The target is a cyanovirin-N domain-containing protein from Colletotrichum.

Target sequence: MKFTTTYITTIAALLANGSVTKAVVINGQSETMAAAAEGGFASSCKDFAITRREFSTGTYFDIEAKCATISDGELNTRLQLGLCLSNDAGVLKWSKRGNFDKSCESCTIRNVSKKEVKMRCWCHPAYGETVRLAEINLNDGIRNEGGHTWCGDEIGTAW

Starting binder, a nanobody numbered sequentially along its chain: QVQLVESGGGLVQAGGSLRLSCAASGFTSSVWRMEWYRQAPGKEREGLGFISSDGHGTRYADSVKGRFTISRDNAKNTVYLQMNSLKPEDTAVYYCNVVDLRNGAVDWDYWGQGTQVTVSA

This is the structural model for those sequences.
Amino acid sequence: MKFTTTYITTIAALLANGSVTKAVVINGQSETMAAAAEGGFASSCKDFAITRREFSTGTYFDIEAKCATISDGELNTRLQLGLCLSNDAGVLKWSKRGNFDKSCESCTIRNVSKKEVKMRCWCHPAYGETVRLAEINLNDGIRNEGGHTWCGDEIGTAW
Amino acid sequence: QVQLVESGGGLVQAGGSLRLSCAASGFTSSVWRMEWYRQAPGKEREGLGFISSDGHGTRYADSVKGRFTISRDNAKNTVYLQMNSLKPEDTAVYYCNVVDLRNGAVDWDYWGQGTQVTVSA
């Protein structure tokens, strides 16, 4: 991973694979546009589903999809969303190991297009029984690399 | 395919009450959650709350907690929204939606036409 792709923001570029890169343009740094994108999996994956797994350690939400590989194939993928999302007072945000699924319920996909995989959850903004409807476009932070889904430096399983 | 029909809307004075119905059909599962939403002109759709398939799990948004009650009649596949102490800011088109818990995914493209609620001062 290059520091220039994770610490440089301001310039958004849409790559041919549907990825969106936001980077700070530092004088003389325009050549970093080819670095790994943060998102874009909507353009090369299909059959999206939010699935729920329950264990004694807690409940988890995964995003499942079938994602294209470089060599004309496709892989089934599963990425645990709590590795990359947090619930910040009823607002879903990209955050490493944010564990949003400890305080959000009923996560489902709302819209799918080549630029959008929108997830909607009912999230608790605080302790108690009230909920707030929260949405996030998973395409902004999940990418497909060779049939594996990633968010930040977290990788999903593929088979 | 899921079909959703909202009804029971109308014009009501502030402080009044109204009961909305949402009749749902076409589920592939007997385990489902019903959700209520509203959308005022020029605003994003707001989630109001939900009720679990067995009727024991209800949750409400802060804007309606204490004034609105969600209930269900599983024999009729119908969910109700009892709205009390209505205010002019409750004016909106009200929609329901269903989540099929057994399949893990919901067909998000299926919304009913909604039912209009107008609360006059």

All structures and binding effects here are predicted by computer, not measured.

## Mutant 1: V106T

V106T is predicted to make no real difference to binding. In the binder's CDR3, V106 only grazes target I109, and threonine grazes both I109 and R110. The two side chains are similar in shape, and the added hydroxyl finds no steady partner. The starting binder remains the best design so far.

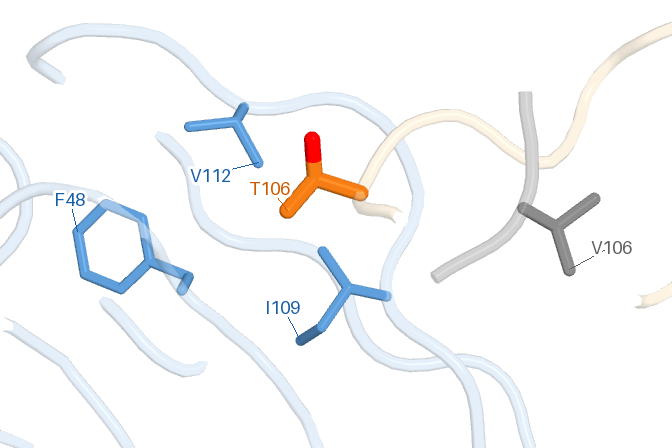
V106T beside target F48, I109 and V112, with the old side chain in gray, the new one in orange and target residues in blue. The close-ups each come from a single predicted structure, whose polar contacts are dashed; the text goes by what most predictions agree on, which may be fewer bonds.

## Mutant 2: L48R

The predictions make L48R a heavy loser for binding the target. Framework residue L48 only brushes target W122, yet with arginine there is no reliable bound structure. This position usually points into a nanobody's hydrophobic core, so a buried charge may disturb the surface that meets the target.

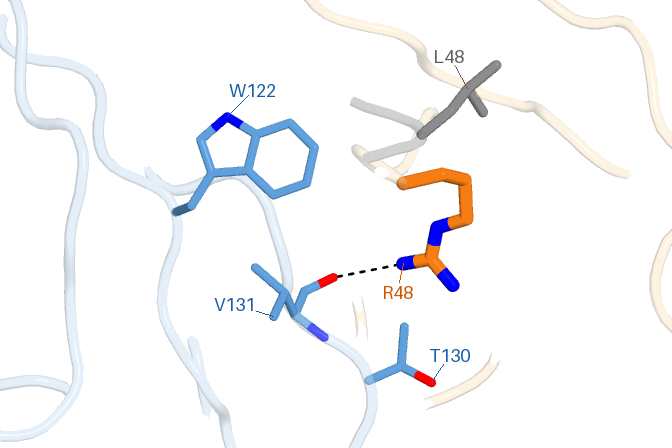
L48R with target W122, T130 and V131.

## Mutant 3: G47L, L48R, W108F

With G47L, L48R and W108F, the binder is expected to bind far less strongly. Framework residues G47 and L48 lie at the edge of target W122, with G47 also near L133, while W108 in CDR3 skims target I109 and R110. No convincing complex forms. L48R does as much damage alone, so we learn little about the other two swaps.

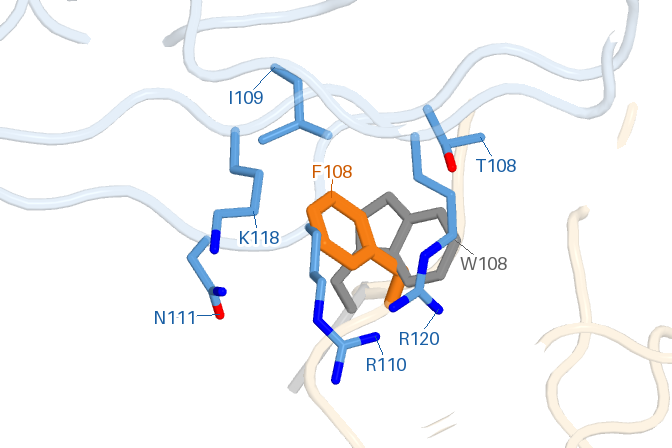
W108F among target T108, I109, R110 and R120.

## Mutant 4: G47R, G49A, F50L

G47R, G49A and F50L together make predicted binding much worse. Both framework glycines lightly touch target W122, and F50 in CDR2 packs against it. The mutant has no dependable pose. Adding bulk at the glycines could crowd the tryptophan, and leucine gives up an aromatic partner for it, but these effects cannot be separated.

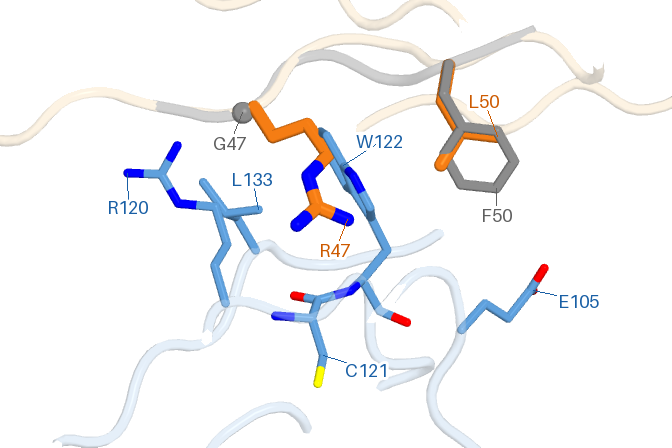
F50L and G47R near target E105, R120, W122 and L133.

## Mutant 5: G104F, A105W, W108F

The CDR3 set G104F, A105W and W108F is a predicted loser for binding. G104 and A105 barely reach target I50, whereas F104 packs on target T51 and W105 on A49. F108 keeps a faint contact with target R110 but not I109, and binder R45 no longer sits near the like charge of R110.

These contacts look mostly helpful and do not explain the loss. Perhaps the large rings cost the loop its preferred shape.

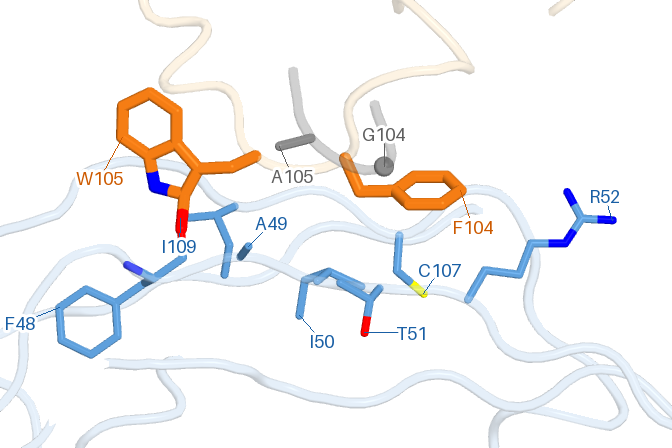
G104F and A105W alongside target A49, I50 and T51.

## Mutant 6: V99I

Edited by V99I, the binder is expected to bind about as strongly as before. V99 in CDR3 packs on target T108, and the longer isoleucine also reaches R110. Elsewhere, binder Y37 loses its packing on target W122, and binder R45 is no longer close to R110. The gains and losses may cancel, and valine stays.

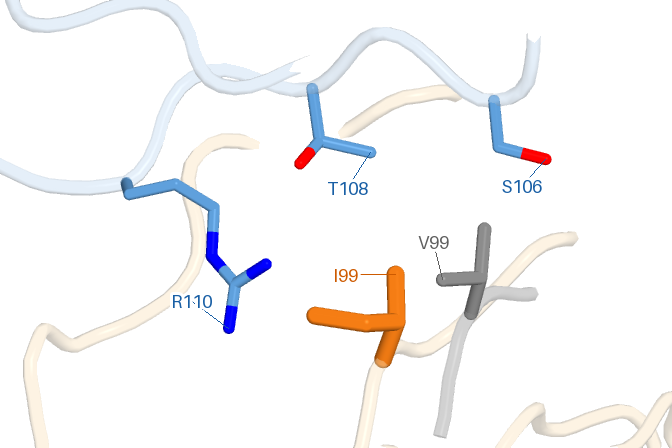
V99I with target S106, T108 and R110.

## Mutant 7: L48I

L48I makes the binder bind worse in the model. Either side chain at this framework position just brushes target W122, so the contacts offer no explanation. Isoleucine branches closer to the backbone and may fit the core less well. With arginine also faring poorly, the position appears sensitive to shape as well as charge.

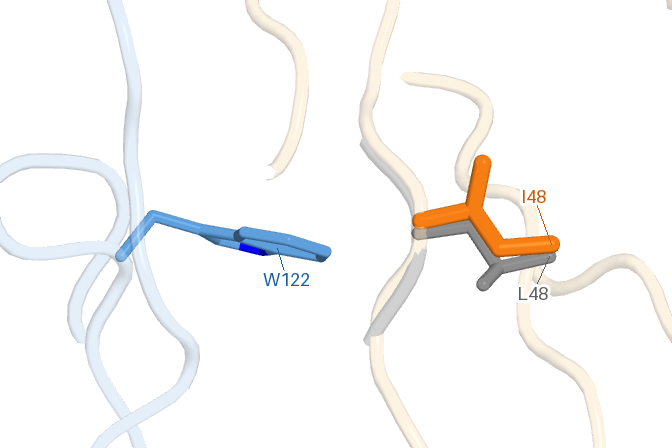
L48I next to target W122.

## Mutant 8: D107S

D107S is a predicted winner for binding the target. In CDR3, D107 has no lasting target contact, whereas serine packs on target T108 and hydrogen bonds to R110. The close approach of binder R45 to R110 also disappears.

An aspartate might seem the natural partner for a nearby arginine, but it helps little unless positioned to pair. The smaller, neutral serine probably lets the loop settle closer. This mutant becomes the best design so far.

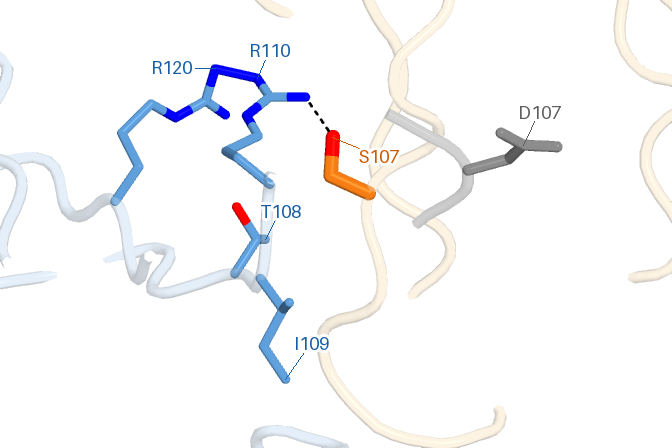
D107S facing target T108, I109, R110 and R120.

## Mutant 9: N97Y

If the binder gains N97Y, it is expected to bind far less strongly. N97, at the base of CDR3, makes slight contact with target R110 and R120. Tyrosine leaves no credible bound pose, perhaps because its ring needs more room than these two long side chains allow.

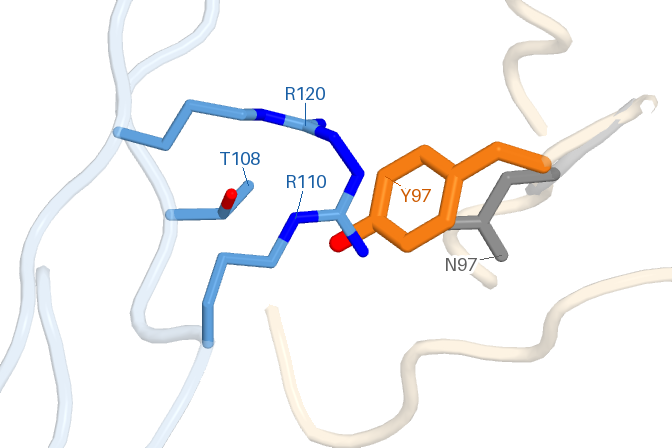
N97Y near target T108, R110 and R120.

## Mutant 10: G47S, S107G, D109T

G47S, S107G and D109T make modelled binding much worse, and the complex can no longer be placed reliably. The swaps add a framework side chain near target W122 and L133, remove the CDR3 hydroxyl available to target R110, and neutralize a CDR3 aspartate that grazes that arginine. Any of them could contribute.

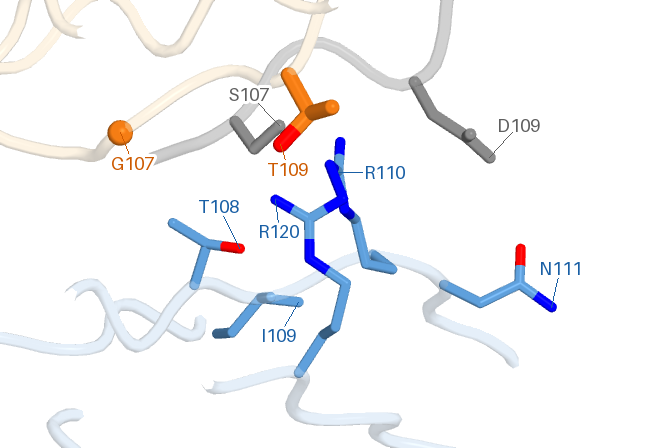
S107G and D109T with target T108, R110 and R120.

## Mutant 11: L48I, F50V, A105D

The combination of L48I, F50V and A105D is a heavy loser in the predictions. In the best design so far, binder L48 brushes target W122, F50 packs on target E105 and W122, and A105 makes a backbone hydrogen bond with target I50. The mutant yields no trustworthy pose. L48I is already unfavorable alone, and replacing the broad F50 ring with valine plausibly adds to the harm.

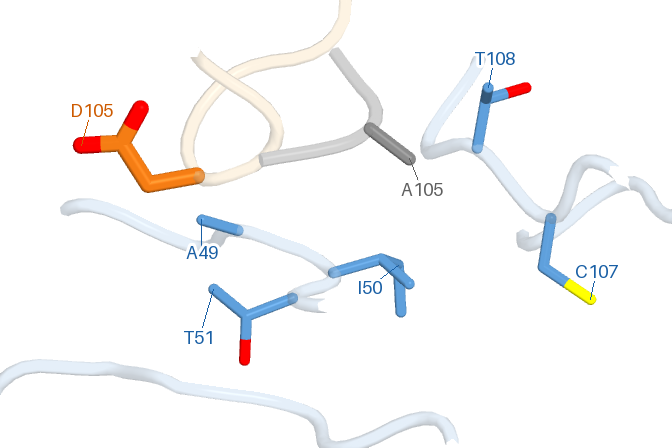
A105D beside target A49, I50 and T51.

## Mutant 12: G47S

With G47S alone, the binder is expected to bind far less strongly. Framework G47 touches target W122 and L133 only lightly, but even serine leaves the model without a settled complex. Glycine may matter for the space it leaves, or for the backbone shape it permits. This swap could by itself account for the result of mutant 10.

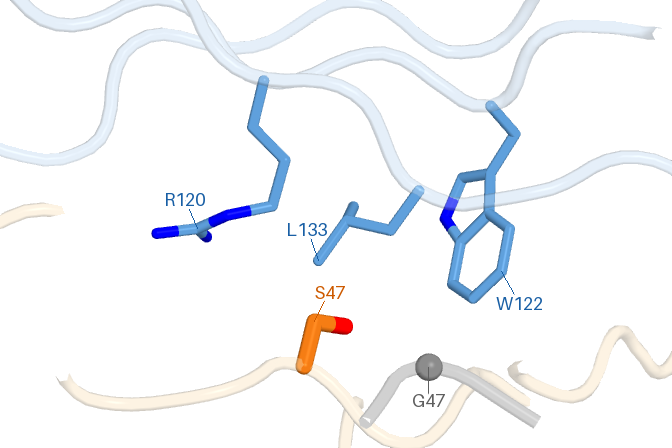
G47S with target R120, W122 and L133.

## Mutant 13: L48F, F50Y, V99F

L48F, F50Y and V99F make predicted binding much worse. Each enlarges a binder side chain: L48 in the framework near target W122, F50 in CDR2 against E105 and W122, and V99 in CDR3 against T108. No reliable pose remains. Overcrowding is a reasonable guess, though no single swap can be blamed.

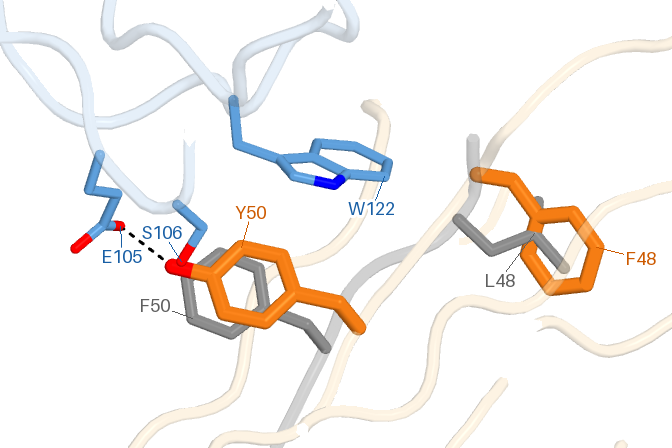
F50Y and L48F near target E105, S106 and W122.

## Mutant 14: G47N

The model marks G47N as a heavy loser for binding. As with serine, the light framework contacts with target W122 and L133 give way to an uncertain pose. Every mutant that replaces G47 has fared this way, which suggests that the site has little room for any side chain.

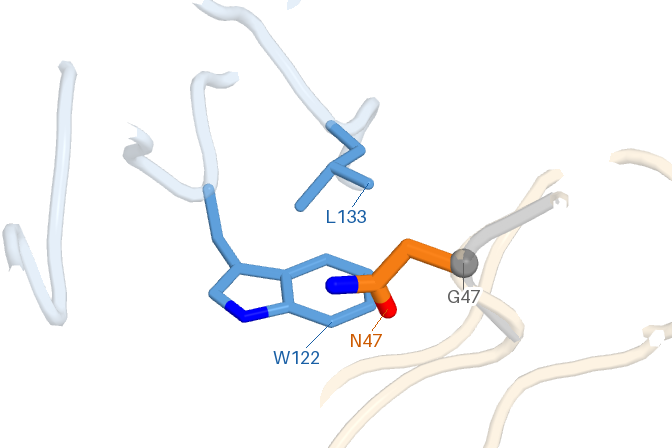
G47N beside target W122 and L133.

## Mutant 15: L101E, A105R, V106T

Given L101E, A105R and V106T in CDR3, the binder is expected to bind more strongly. L101 has no steady contact, while glutamate just reaches the oppositely charged target R52. R105 packs on target A49, where A105 had a backbone hydrogen bond with I50. T106 packs on target T108, which valine only grazed.

Elsewhere, binder R33 gains a hydrogen bond to the backbone of target S106, and binder S107 stops packing on T108. The loop seems to reseat as a whole. V106T was neutral in the starting binder, and the credit here belongs to the set. All three carry into the new best design so far.

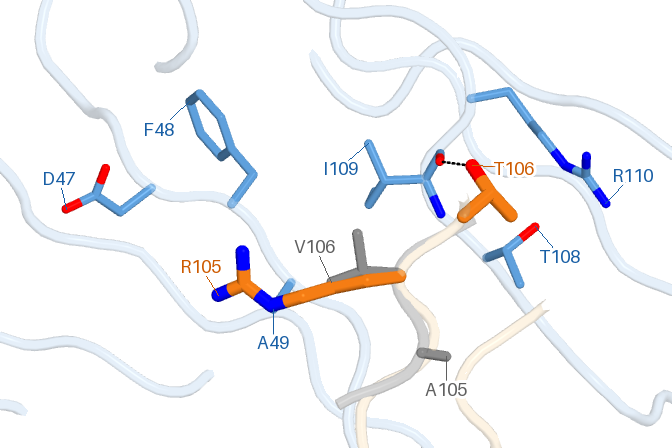
A105R and V106T with target F48, A49, T108 and I109.

## Mutant 16: S52R, V99I, D109E

S52R, V99I and D109E leave predicted binding about the same. In CDR2, S52 has no steady contact, and its replacement brings a positive charge close to the target's own R52. In CDR3, I99 packs on target T108 as valine does, and E109 forms salt bridges with target R110 and R120 where D109 had no lasting partner. Attraction may offset repulsion, but the net result shows that new salt bridges need not improve a design. None of these swaps is retained here.

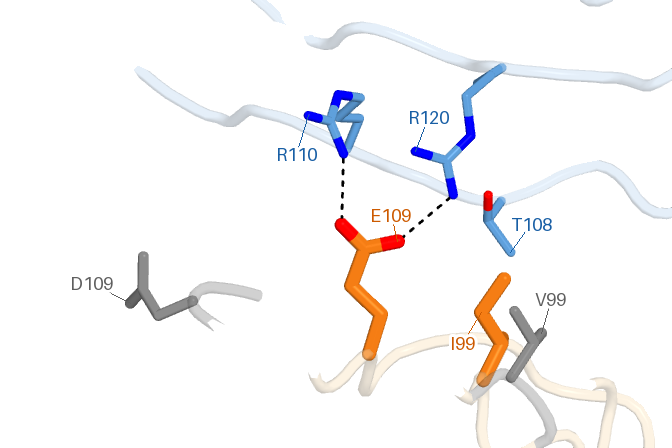
D109E and V99I facing target T108, R110 and R120.

## Mutant 17: S52R, N103G, W108E

S52R, N103G and W108E together are a predicted winner for binding. The new CDR2 arginine again lies near target R52. In CDR3, position 103 has no steady contact before or after, and E108 gives up the faint touch of W108 on target I109. Binder K65 also loses its salt bridge with target E129.

These contacts do not account for the gain. Glycine may ease a turn in the loop, and glutamate may suit solvent better than tryptophan, but neither is tested alone. This mutant becomes the best design so far.

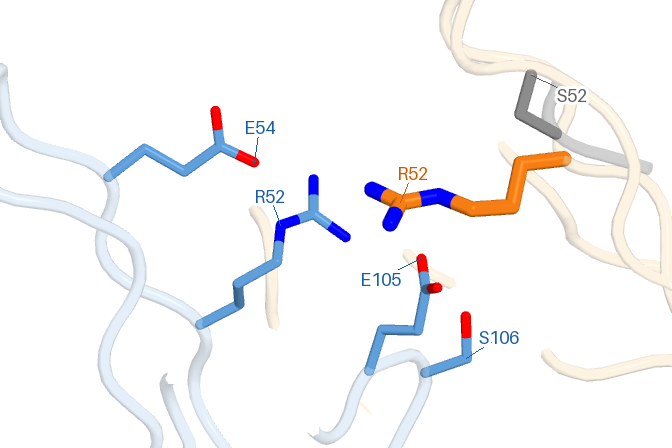
S52R among target R52, E54, E105 and S106.

## Mutant 18: R52N

If the binder is edited by R52N, it is expected to bind less strongly. Asparagine at this CDR2 position removes the like-charge encounter with target R52 but makes no steady contact. Binder R33 gains a hydrogen bond to target S106, while binder E35 loses its salt bridge with target R120, and binder F50 and R59 stop packing on target E105.

In this design, arginine may help position its neighbors, so removing an apparent repulsion costs more than it saves. The arginine stays.

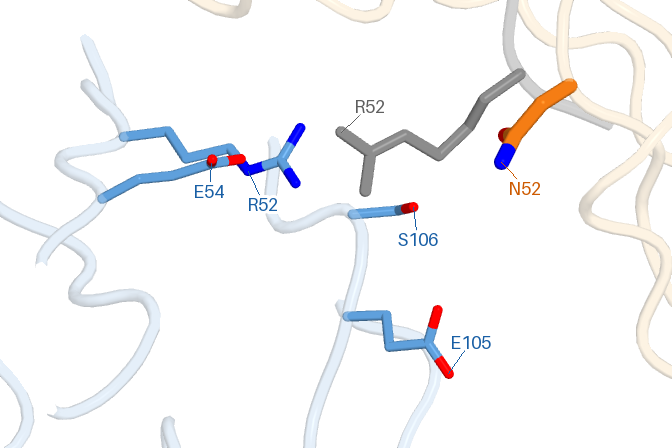
R52N with target R52, E54, E105 and S106.

## What the target wants

The best design overall is mutant 17, predicted to bind far better than the starting binder, with a confidently modelled interface. It carries S52R, L101E, N103G, A105R, V106T, D107S and W108E.

Final sequence: QVQLVESGGGLVQAGGSLRLSCAASGFTSSVWRMEWYRQAPGKEREGLGFIRSDGHGTRYADSVKGRFTISRDNAKNTVYLQMNSLKPEDTAVYYCNVVDERGGRTSEDYWGQGTQVTVSA

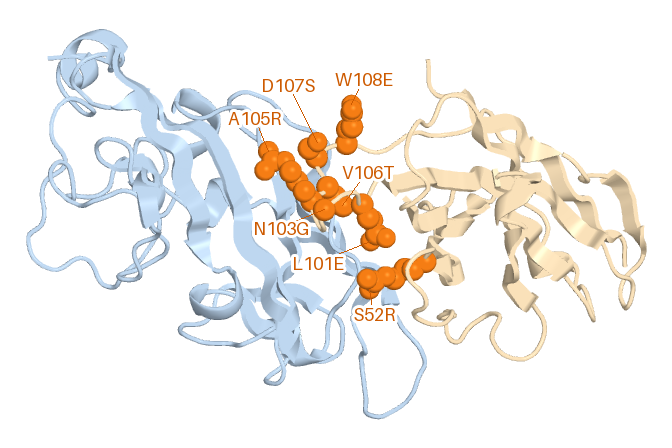
The final complex, with the target in pale blue, the binder in pale orange and side chains that differ from the start as orange spheres.

The predictions favor a close fit around target W122 and L133, supplied by binder E35 and the aromatic rings of Y37 and F50, with glycine kept at 47 and leucine at 48. Alongside, binder R33 holds target S106, Y60 pairs its backbone with V131, and D62 and K65 rest on T130.

They also favor complementary charges around this patch. Binder E35 and D109 pair with target R120, D54 and E101 with target R52, R59 with target E105 and E129, and R105 with target E64. The binder's R52 is preferred to asparagine despite its positive neighbor.

In CDR3, the favored design has a compact hydrophobic residue at 99 against target T108, and small side chains at 104, 106 and 107. Binder G104 and T106 make backbone hydrogen bonds with target R52 and I50, while S107 now packs on A49.

The predictions argue against a side chain at binder position 47, replacing L48, or putting a large ring at 97. Changing F50 and loading 104 and 105 with aromatics also look unfavorable, although both are tested only in combination with other swaps.